Target, a centromere protein J C-terminal domain-containing protein: MPWPTINVNVDPVALITLIQTLGATVNVDSSTTLPDGSVIDADRTLIKRPDGIIQYEDGRVEYPDGRIIWPDNTVEYPDGRIVWEDGTEQMPDGSIKHPDGLAYDAEGNLVSE

Starting binder: QNLKEKKSKLKTILTTVMSLMNQVTSQFENFKKEFEETKKKAKGEGAEEEAKKVMKKAIRTYSRALFFLDTIAEIAIAQLA

Modelled complex:
Amino acid sequence: MPWPTINVNVDPVALITLIQTLGATVNVDSSTTLPDGSVIDADRTLIKRPDGIIQYEDGRVEYPDGRIIWPDNTVEYPDGRIVWEDGTEQMPDGSIKHPDGLAYDAEGNLVSE
Amino acid sequence: QNLKEKKSKLKTILTTVMSLMNQVTSQFENFKKEFEETKKKAKGEGAEEEAKKVMKKAIRTYSRALFFLDTIAEIAIAQLA
Repeated sequence: MPWPTINVNVDPVALITLIQTLGATVNVDSSTTLPDGSVIDADRTLIKRPDGIIQYEDGRVEYPDGRIIWPDNTVEYPDGRIVWEDGTEQMPDGSIKHPDGLAYDAEGNLVSE
Repeated sequence: QNLKEKKSKLKTILTTVMSLMNQVTSQFENFKKEFEETKKKAKGEGAEEEAKKVMKKAIRTYSRALFFLDTIAEIAIAQLA
């Protein structure tokens, strides 16, 4: 039994009118440049803003300094450090520091006092 | 004046975005209807796992379309409101 697929079929006249009214440009590579200079990629999975911030469809935001902030407020740093909303940190070497003071080294051994 | 023109342009854009979002939502609702009918008939090894993959892919397609339209609305509001 063949599974159904979804096809996004919107009124093409309405879409063209929307793009023209907004002043957006569809590029040769099928990306779309918006009037503020933001670019939506051809697959519509992200938008790159002119200040260098990248917004992804899954809600994460990538900053020019390399940080990635997730919808749950988890922060990934470019050096590999990860900080969760509750304050738990994982260092680039894999060591973990909890907000209550418990810490584990890269081997998983408890090292906090 | 210029403000009146901006308000009219913004209204047109937001009205069109809403119409297109309704079309996308309707297409997803139709997909869900067909999906549930197929799911009732799907039997055998791996059928449930395949159903999960199909739904996940459809949700992603739906979400991408809404993301595009929502982004257009956000930019229009920022520039014309």

The binder has two helices. The first follows the target's N-terminal loop (M1 to D11) and the short helix carrying L18, T21 and L22. The second also meets these regions, and reaches the strands and loops around target I40, I47 and E57. The structures and binding effects described here are computed predictions, not measurements. Each variant is made from, and compared with, the best design so far, and its mutations carry forward only where stated.

Problem. In the binder's first helix, K9 rests against target T21 and hydrogen-bonds to its backbone. In the second, A76 grazes target L22. What do K9D and A76D do together?

Solution. Predicted affinity decreases, and the complex cannot be modelled reliably. Aspartate probably cannot replace the lysine's hydrogen bond, and at 76 it puts a charge beside a hydrophobic residue.

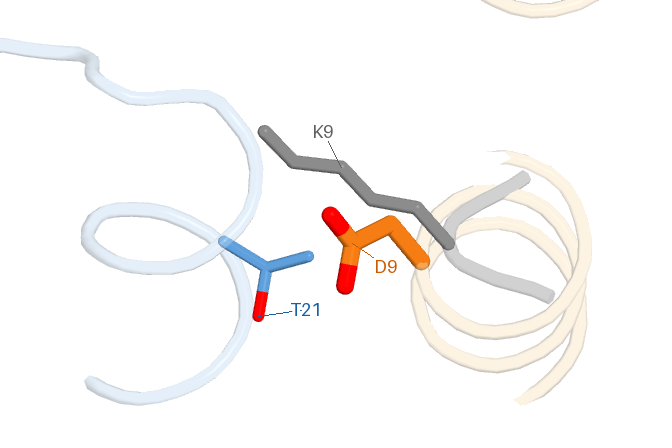
K9D beside target T21, with the old side chain gray, the new one orange and target residues blue. Only one of the repeated predictions is pictured each time, with dashes for its possible hydrogen bonds; the discussion ignores those that don't recur across predictions.

Problem. Binder E50 touches target W3, while binder F68 lies against target I40 and R44. How does a variant with E50D and F68E fare?

Solution. It is expected to be a weaker binder, with no dependable placement. Replacing a ring with a charge next to target I40 is the likelier cause, though neither mutation is tested alone.

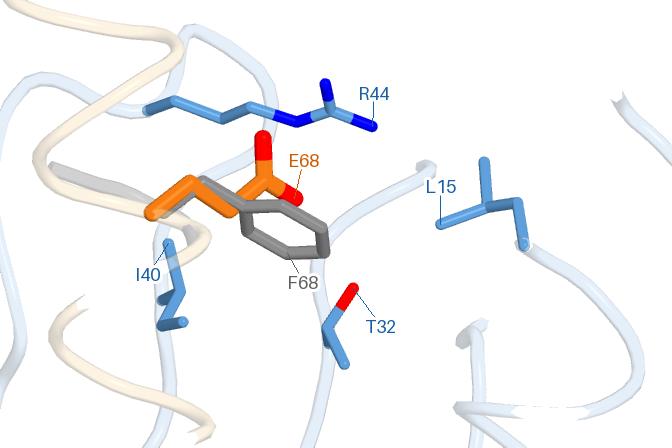
F68E with target L15, T32, I40 and R44, the variant overlaid on the earlier design's pose.

Problem. Binder F67 covers target L46, I47 and E57, and its neighbour F68 meets target I40 and R44. What follows from F67D with F68P?

Solution. Predicted affinity is lower, and the binding mode is uncertain. Both aromatic rings disappear, aspartate may repel target E57, and proline probably distorts the second helix.

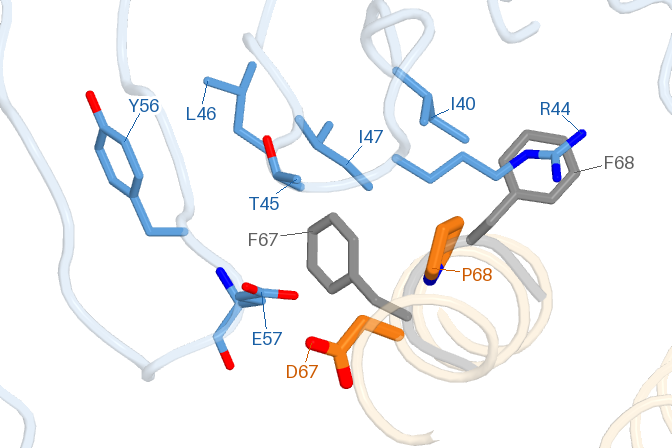
F67D and F68P among target I40, R44, T45, L46, I47, Y56 and E57.

Problem. A58I enlarges a binder residue that just brushes target I6, and F67Y adds a hydroxyl to the ring over target L46, I47 and E57. What is the effect?

Solution. The pair is expected to reduce affinity and yields no trustworthy complex. Isoleucine may crowd the target's loop, or the hydroxyl may be buried without a partner.

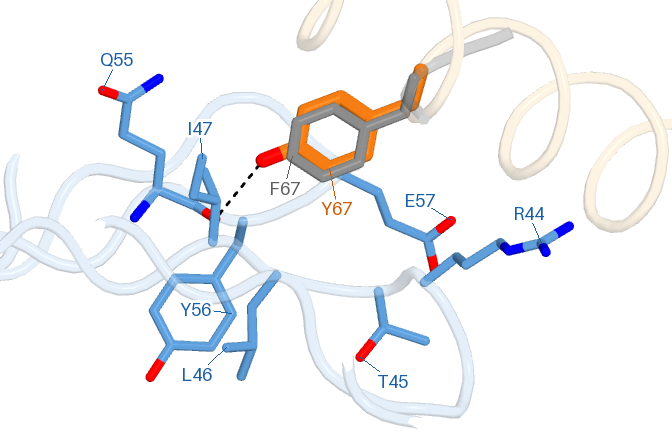
F67Y near target R44 to I47 and Q55 to E57.

Problem. Binder L20 contacts target V10 and L15, binder E50 contacts target W3, and binder F68 contacts target I40 and R44. What happens with L20I, E50R and F68L?

Solution. Predicted affinity is about the same. Binder I20 now touches target V10 and A14, while R50 and L68 keep their predecessors' partners. Binder T12 gains contact with target T21, but binder K9 loses its hydrogen bond there. Positions 20 and 68 stay hydrophobic without growing, which may be why they tolerate the swaps.

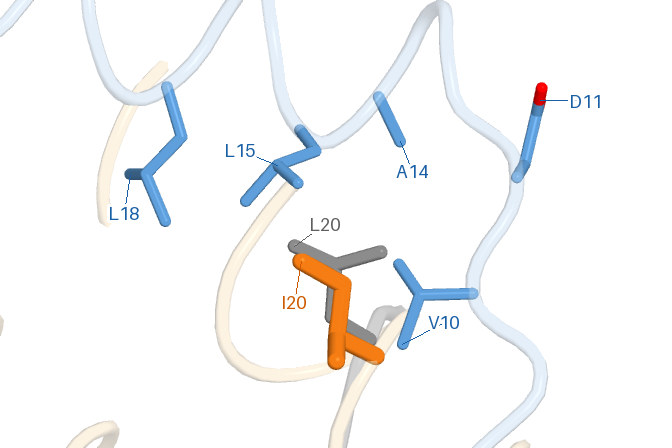
L20I with target V10, D11, A14, L15 and L18.

Problem. Binder R64 lies along target T45 and forms a salt bridge with target E57. How does R64M do alongside L20Y (at target V10 and L15) and F68Y (at target I40 and R44)?

Solution. Predicted affinity decreases, with no clear docking arrangement. Methionine cannot form the salt bridge, and the tyrosines bring extra bulk and polar hydroxyls to largely hydrophobic sites. Any of these could contribute.

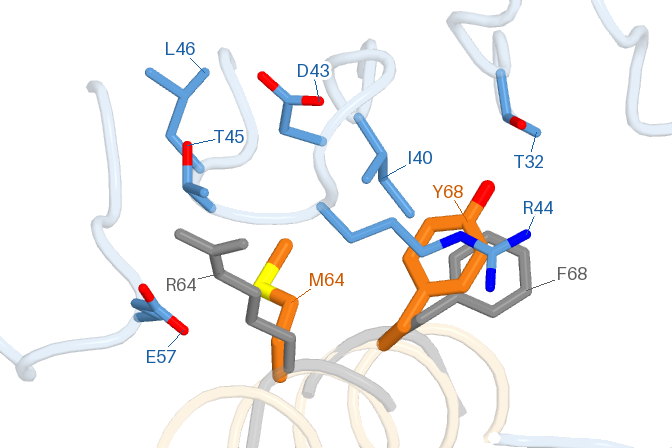
R64M and F68Y with target T32, I40, D43 to L46 and E57, overlaid on the earlier design's pose.

Problem. K52, in the binder's second helix, has no lasting contact with the target. What does the charge reversal K52E do?

Solution. Predicted affinity is essentially unchanged. The glutamate makes no steady contact either, so this position probably faces solvent, where either charge is acceptable.

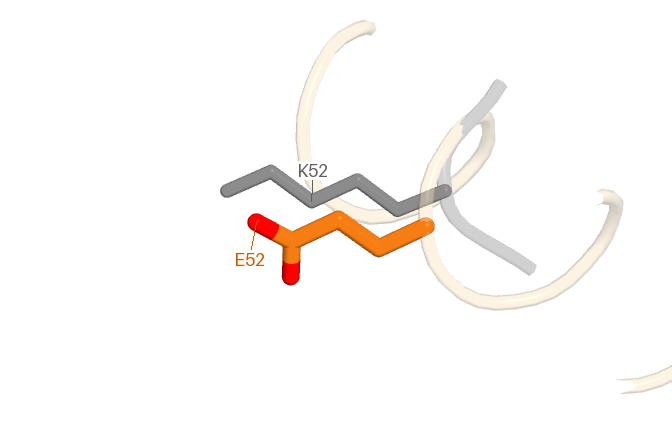
K52E, with no target residue near enough to be drawn.

Problem. Binder A51 is one of the residues surrounding target W3. How does A51Q affect predicted affinity?

Solution. It stays about level. Glutamine still touches target W3, and its flexible side chain can presumably turn its polar end toward water.

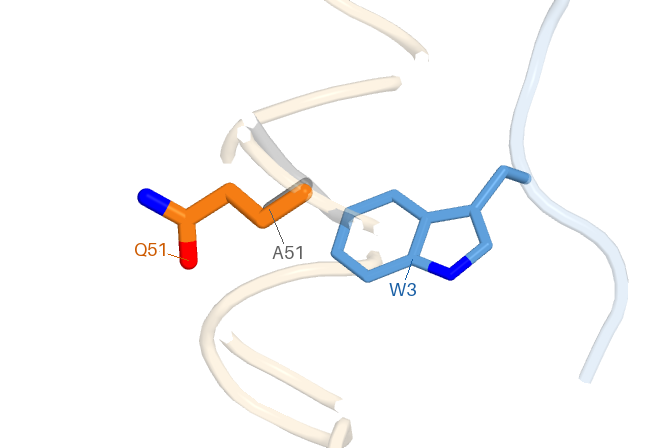
A51Q next to target W3.

Problem. Binder T61 sits against target I6, and binder A76 is just within reach of target L22. What comes of T61A with A76I?

Solution. This variant is expected to be a weaker binder, and its position on the target is unresolved. Alanine may leave a gap at target I6, while isoleucine may be too large for position 76.

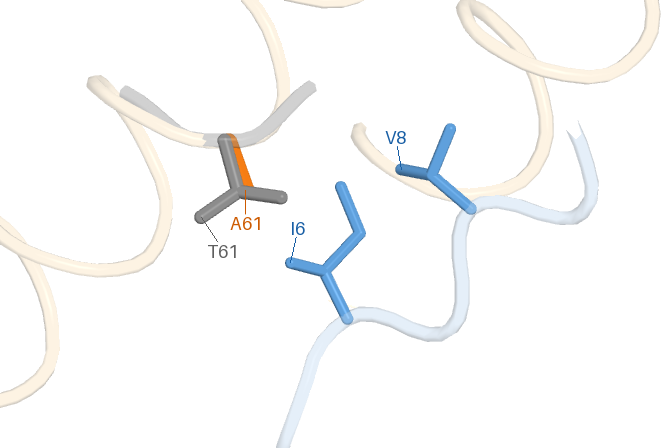
T61A beside target I6 and V8.

Problem. A76M, on its own, puts a long, flexible side chain where the binder's alanine skims target L22. What is the result?

Solution. Predicted affinity is lower, again without a reliable complex. Here the effect belongs to position 76 alone. Aspartate, isoleucine and methionine all appear in variants with lower predicted affinity, suggesting there is little room beyond alanine, whatever the chemistry.

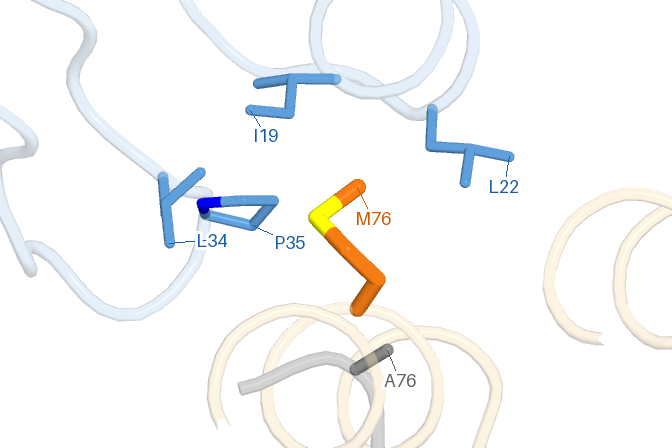
A76M among target I19, L22, L34 and P35.

Problem. Binder F28 touches target I6, binder E34 touches target P4, and binder F68 touches target I40 and R44. How do F28M, E34W and F68W act together?

Solution. They are expected to reduce affinity, and no convincing binding mode emerges. Tryptophan may overfill the site at 68, where the smaller leucine is tolerated, but the other mutations could also be responsible.

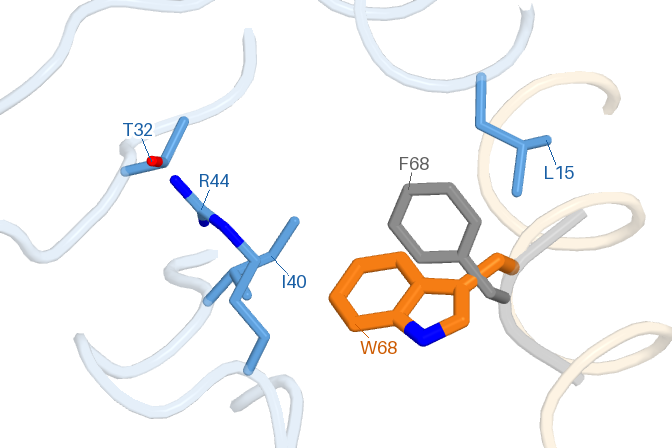
F68W with target L15, T32, I40 and R44.

Problem. Binder A58 makes only glancing contact with target I6, and binder T71 lies on target I40 and I47. What do A58L and T71P do?

Solution. Predicted affinity decreases, and the complex is poorly defined. Proline lacks the backbone NH that a helix uses for hydrogen bonding, so it probably bends the second helix. Leucine may also crowd position 58.

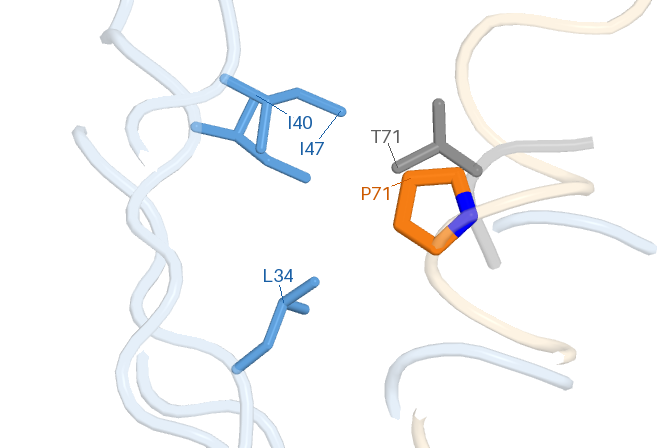
T71P near target L34, I40 and I47.

Problem. Binder Q27 lies along target V8 and N9, hydrogen-bonding to the backbone of N9. What happens when Q27N shortens it by one carbon?

Solution. Predicted affinity increases, and this variant becomes the best design so far. Asparagine bonds to the backbone of target N7 instead. Binder V24, T61 and Y62 gain contacts with target V10, V8 and I6 respectively, although binder Q23 loses its hydrogen bond to target D11. The shorter amide seems to let the loop settle closer to both helices.

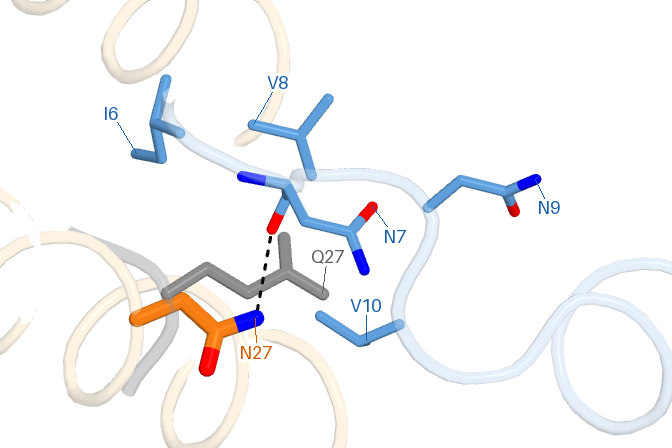
Q27N along target I6, N7, V8, N9 and V10.

Problem. In the design carrying Q27N, binder A51 touches target W3 and binder R60 forms a salt bridge with target E57. What is the effect of A51I with R60Y?

Solution. Predicted affinity is lower. Isoleucine keeps the contact with target W3, and tyrosine hydrogen-bonds to target E57 without the charge pairing. Binder Q23 regains its bond to target D11, but binder V24, K39 and F68 lose touch with target V10, W3 and L15. The lost charge or a displaced loop could explain the drop.

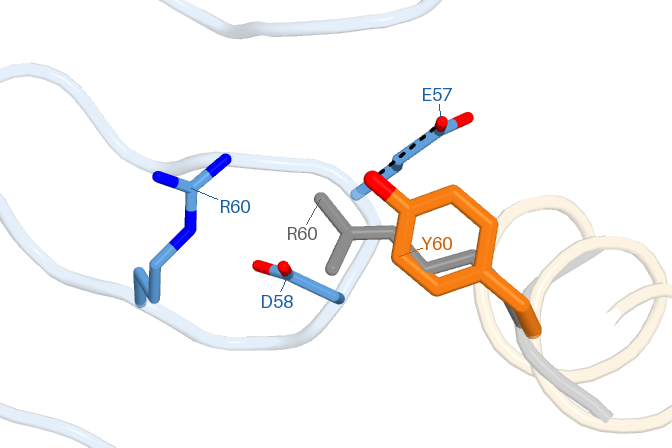
Binder R60Y with target E57, D58 and R60, the old binder overlaid on the new pose.

Problem. Binder E34 rests on target P4, and binder T71 now rests on target I40. How does the combination of E34Q and T71S fare?

Solution. Predicted affinity is much higher, making this the best design so far. Both residues keep their partners, binder S63 gains a hydrogen bond to target E57, and binder I72 loses contact with target L22. These shifts hardly explain so large a gain. Serine may let the helix sit closer, or removing a negative charge may suit this acidic target.

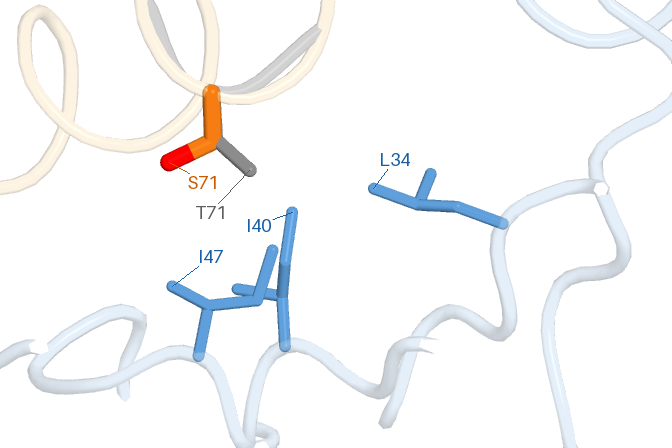
T71S beside target L34, I40 and I47.

Problem. Binder K7 has no steady target contact, and binder I13 meets target L18, T21 and L22. Binder R64 lies along target R44 and T45 and pairs with target E57. What do K7R, I13V and R64L do?

Solution. The variant is expected to be a weaker binder. R7 stays off the interface and V13 keeps the same partners. L64 touches target T45 and E57 but cannot form a salt bridge, and binder S63 loses its hydrogen bond. Losing these polar links to target E57 is a plausible cause, though valine also offers less surface.

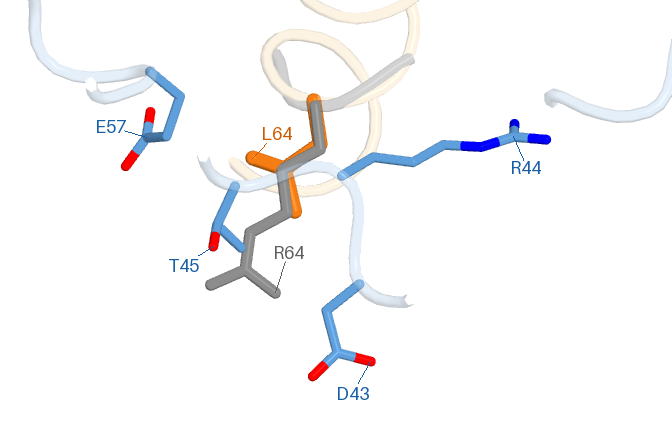
R64L with target D43, R44, T45 and E57.

Problem. Binder T61 contacts target I6 and V8, binder A65 contacts target V8, and binder A78 has no lasting partner. What follows from T61E, A65Y and A78Q?

Solution. Together they are expected to enhance affinity, and all carry forward into the best design so far. E61 retains target I6, Y65 spans target V8 and V10, and Q78 hydrogen-bonds to target D36. Binder F68 and Q79 gain contact with target I19 and P35. The added packing and hydrogen bond apparently outweigh the loss of binder R64's salt bridge, though no single mutation can be credited.

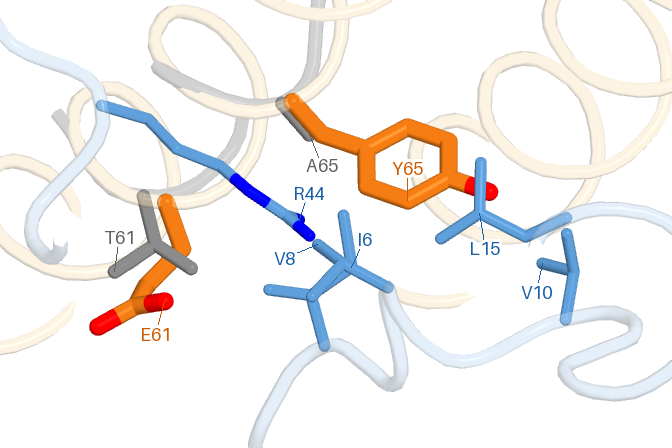
A65Y and T61E with target I6, V8, V10, L15 and R44.

Problem. Binder F31 lies across target P4, T5 and I6, and binder S71 touches target I40. What happens with F31Y and S71W?

Solution. Predicted affinity decreases sharply. Y31 keeps the same partners, and W71 reaches target L46 and I47 as well as I40. Binder Q23 and N27 gain backbone hydrogen bonds to the target's loop, but binder S63 loses target E57, F67 loses target R44 and V24 loses target V10. Tryptophan probably wedges the helix out of position despite touching more residues, although the tyrosine may contribute.

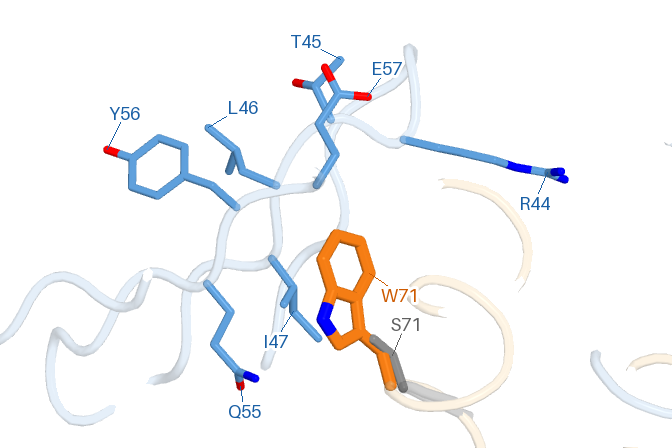
S71W near target R44 to I47 and Q55 to E57.

Problem. Binder T38, late in the first helix, touches target M1 and W3. What does T38K do?

Solution. Predicted affinity hardly moves, so the mutation is not kept. Lysine adds contact with target P2 and a hydrogen bond to the backbone of target M1. Such contacts at an exposed, probably mobile chain end may be worth little.

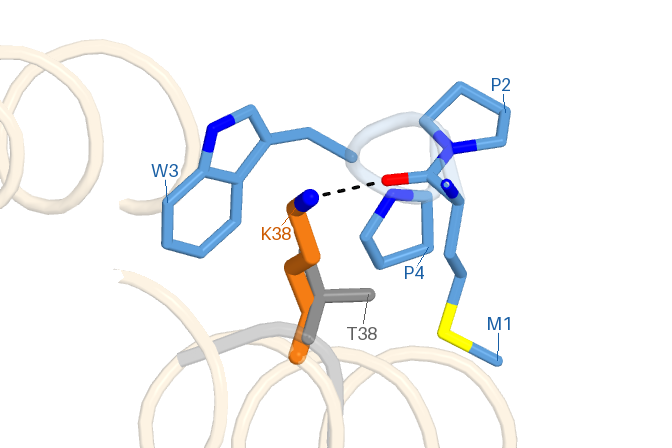
T38K beside target M1, P2, W3 and P4.

The best design overall carries Q27N, E34Q, T61E, A65Y, T71S and A78Q. Its interface is modelled with confidence, and its predicted affinity is much higher than that of the starting binder.

Final binder: QNLKEKKSKLKTILTTVMSLMNQVTSNFENFKKQFEETKKKAKGEGAEEEAKKVMKKAIREYSRYLFFLDSIAEIAIQQLA

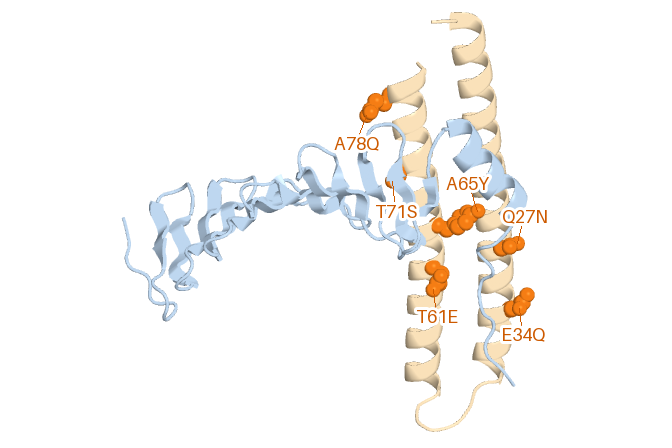
The whole final complex, with the target pale blue, the binder pale orange and side chains that differ from the start as orange spheres.

The predictions favor a largely hydrophobic interface with polar links around it. Binder F28, F31, F35, V54 and Y65 cradle the target's N-terminal loop, while binder I13, V17, L20 and I72 cover its short helix. Binder F67 and F68 cover the region around target I40 and I47, with leucine apparently tolerated at 68. Among polar residues, the clearest preference is asparagine at binder position 27, bonding to the loop's backbone. Binder S63 and Q78 supply hydrogen bonds to target E57 and D36, and binder E74 pairs with target R49. Neutral glutamine at 34 and small serine at 71 are favored as a pair.

The predictions argue against enlarging binder A76. Less directly, since these mutations come in combinations, they disfavor bulk at 58 and 71, acidic residues or larger rings at 67 and 68, hydrophobic replacements for R64, and proline within the second helix. The substitutions tried alone at binder positions 38, 51 and 52 leave predicted affinity about where it is.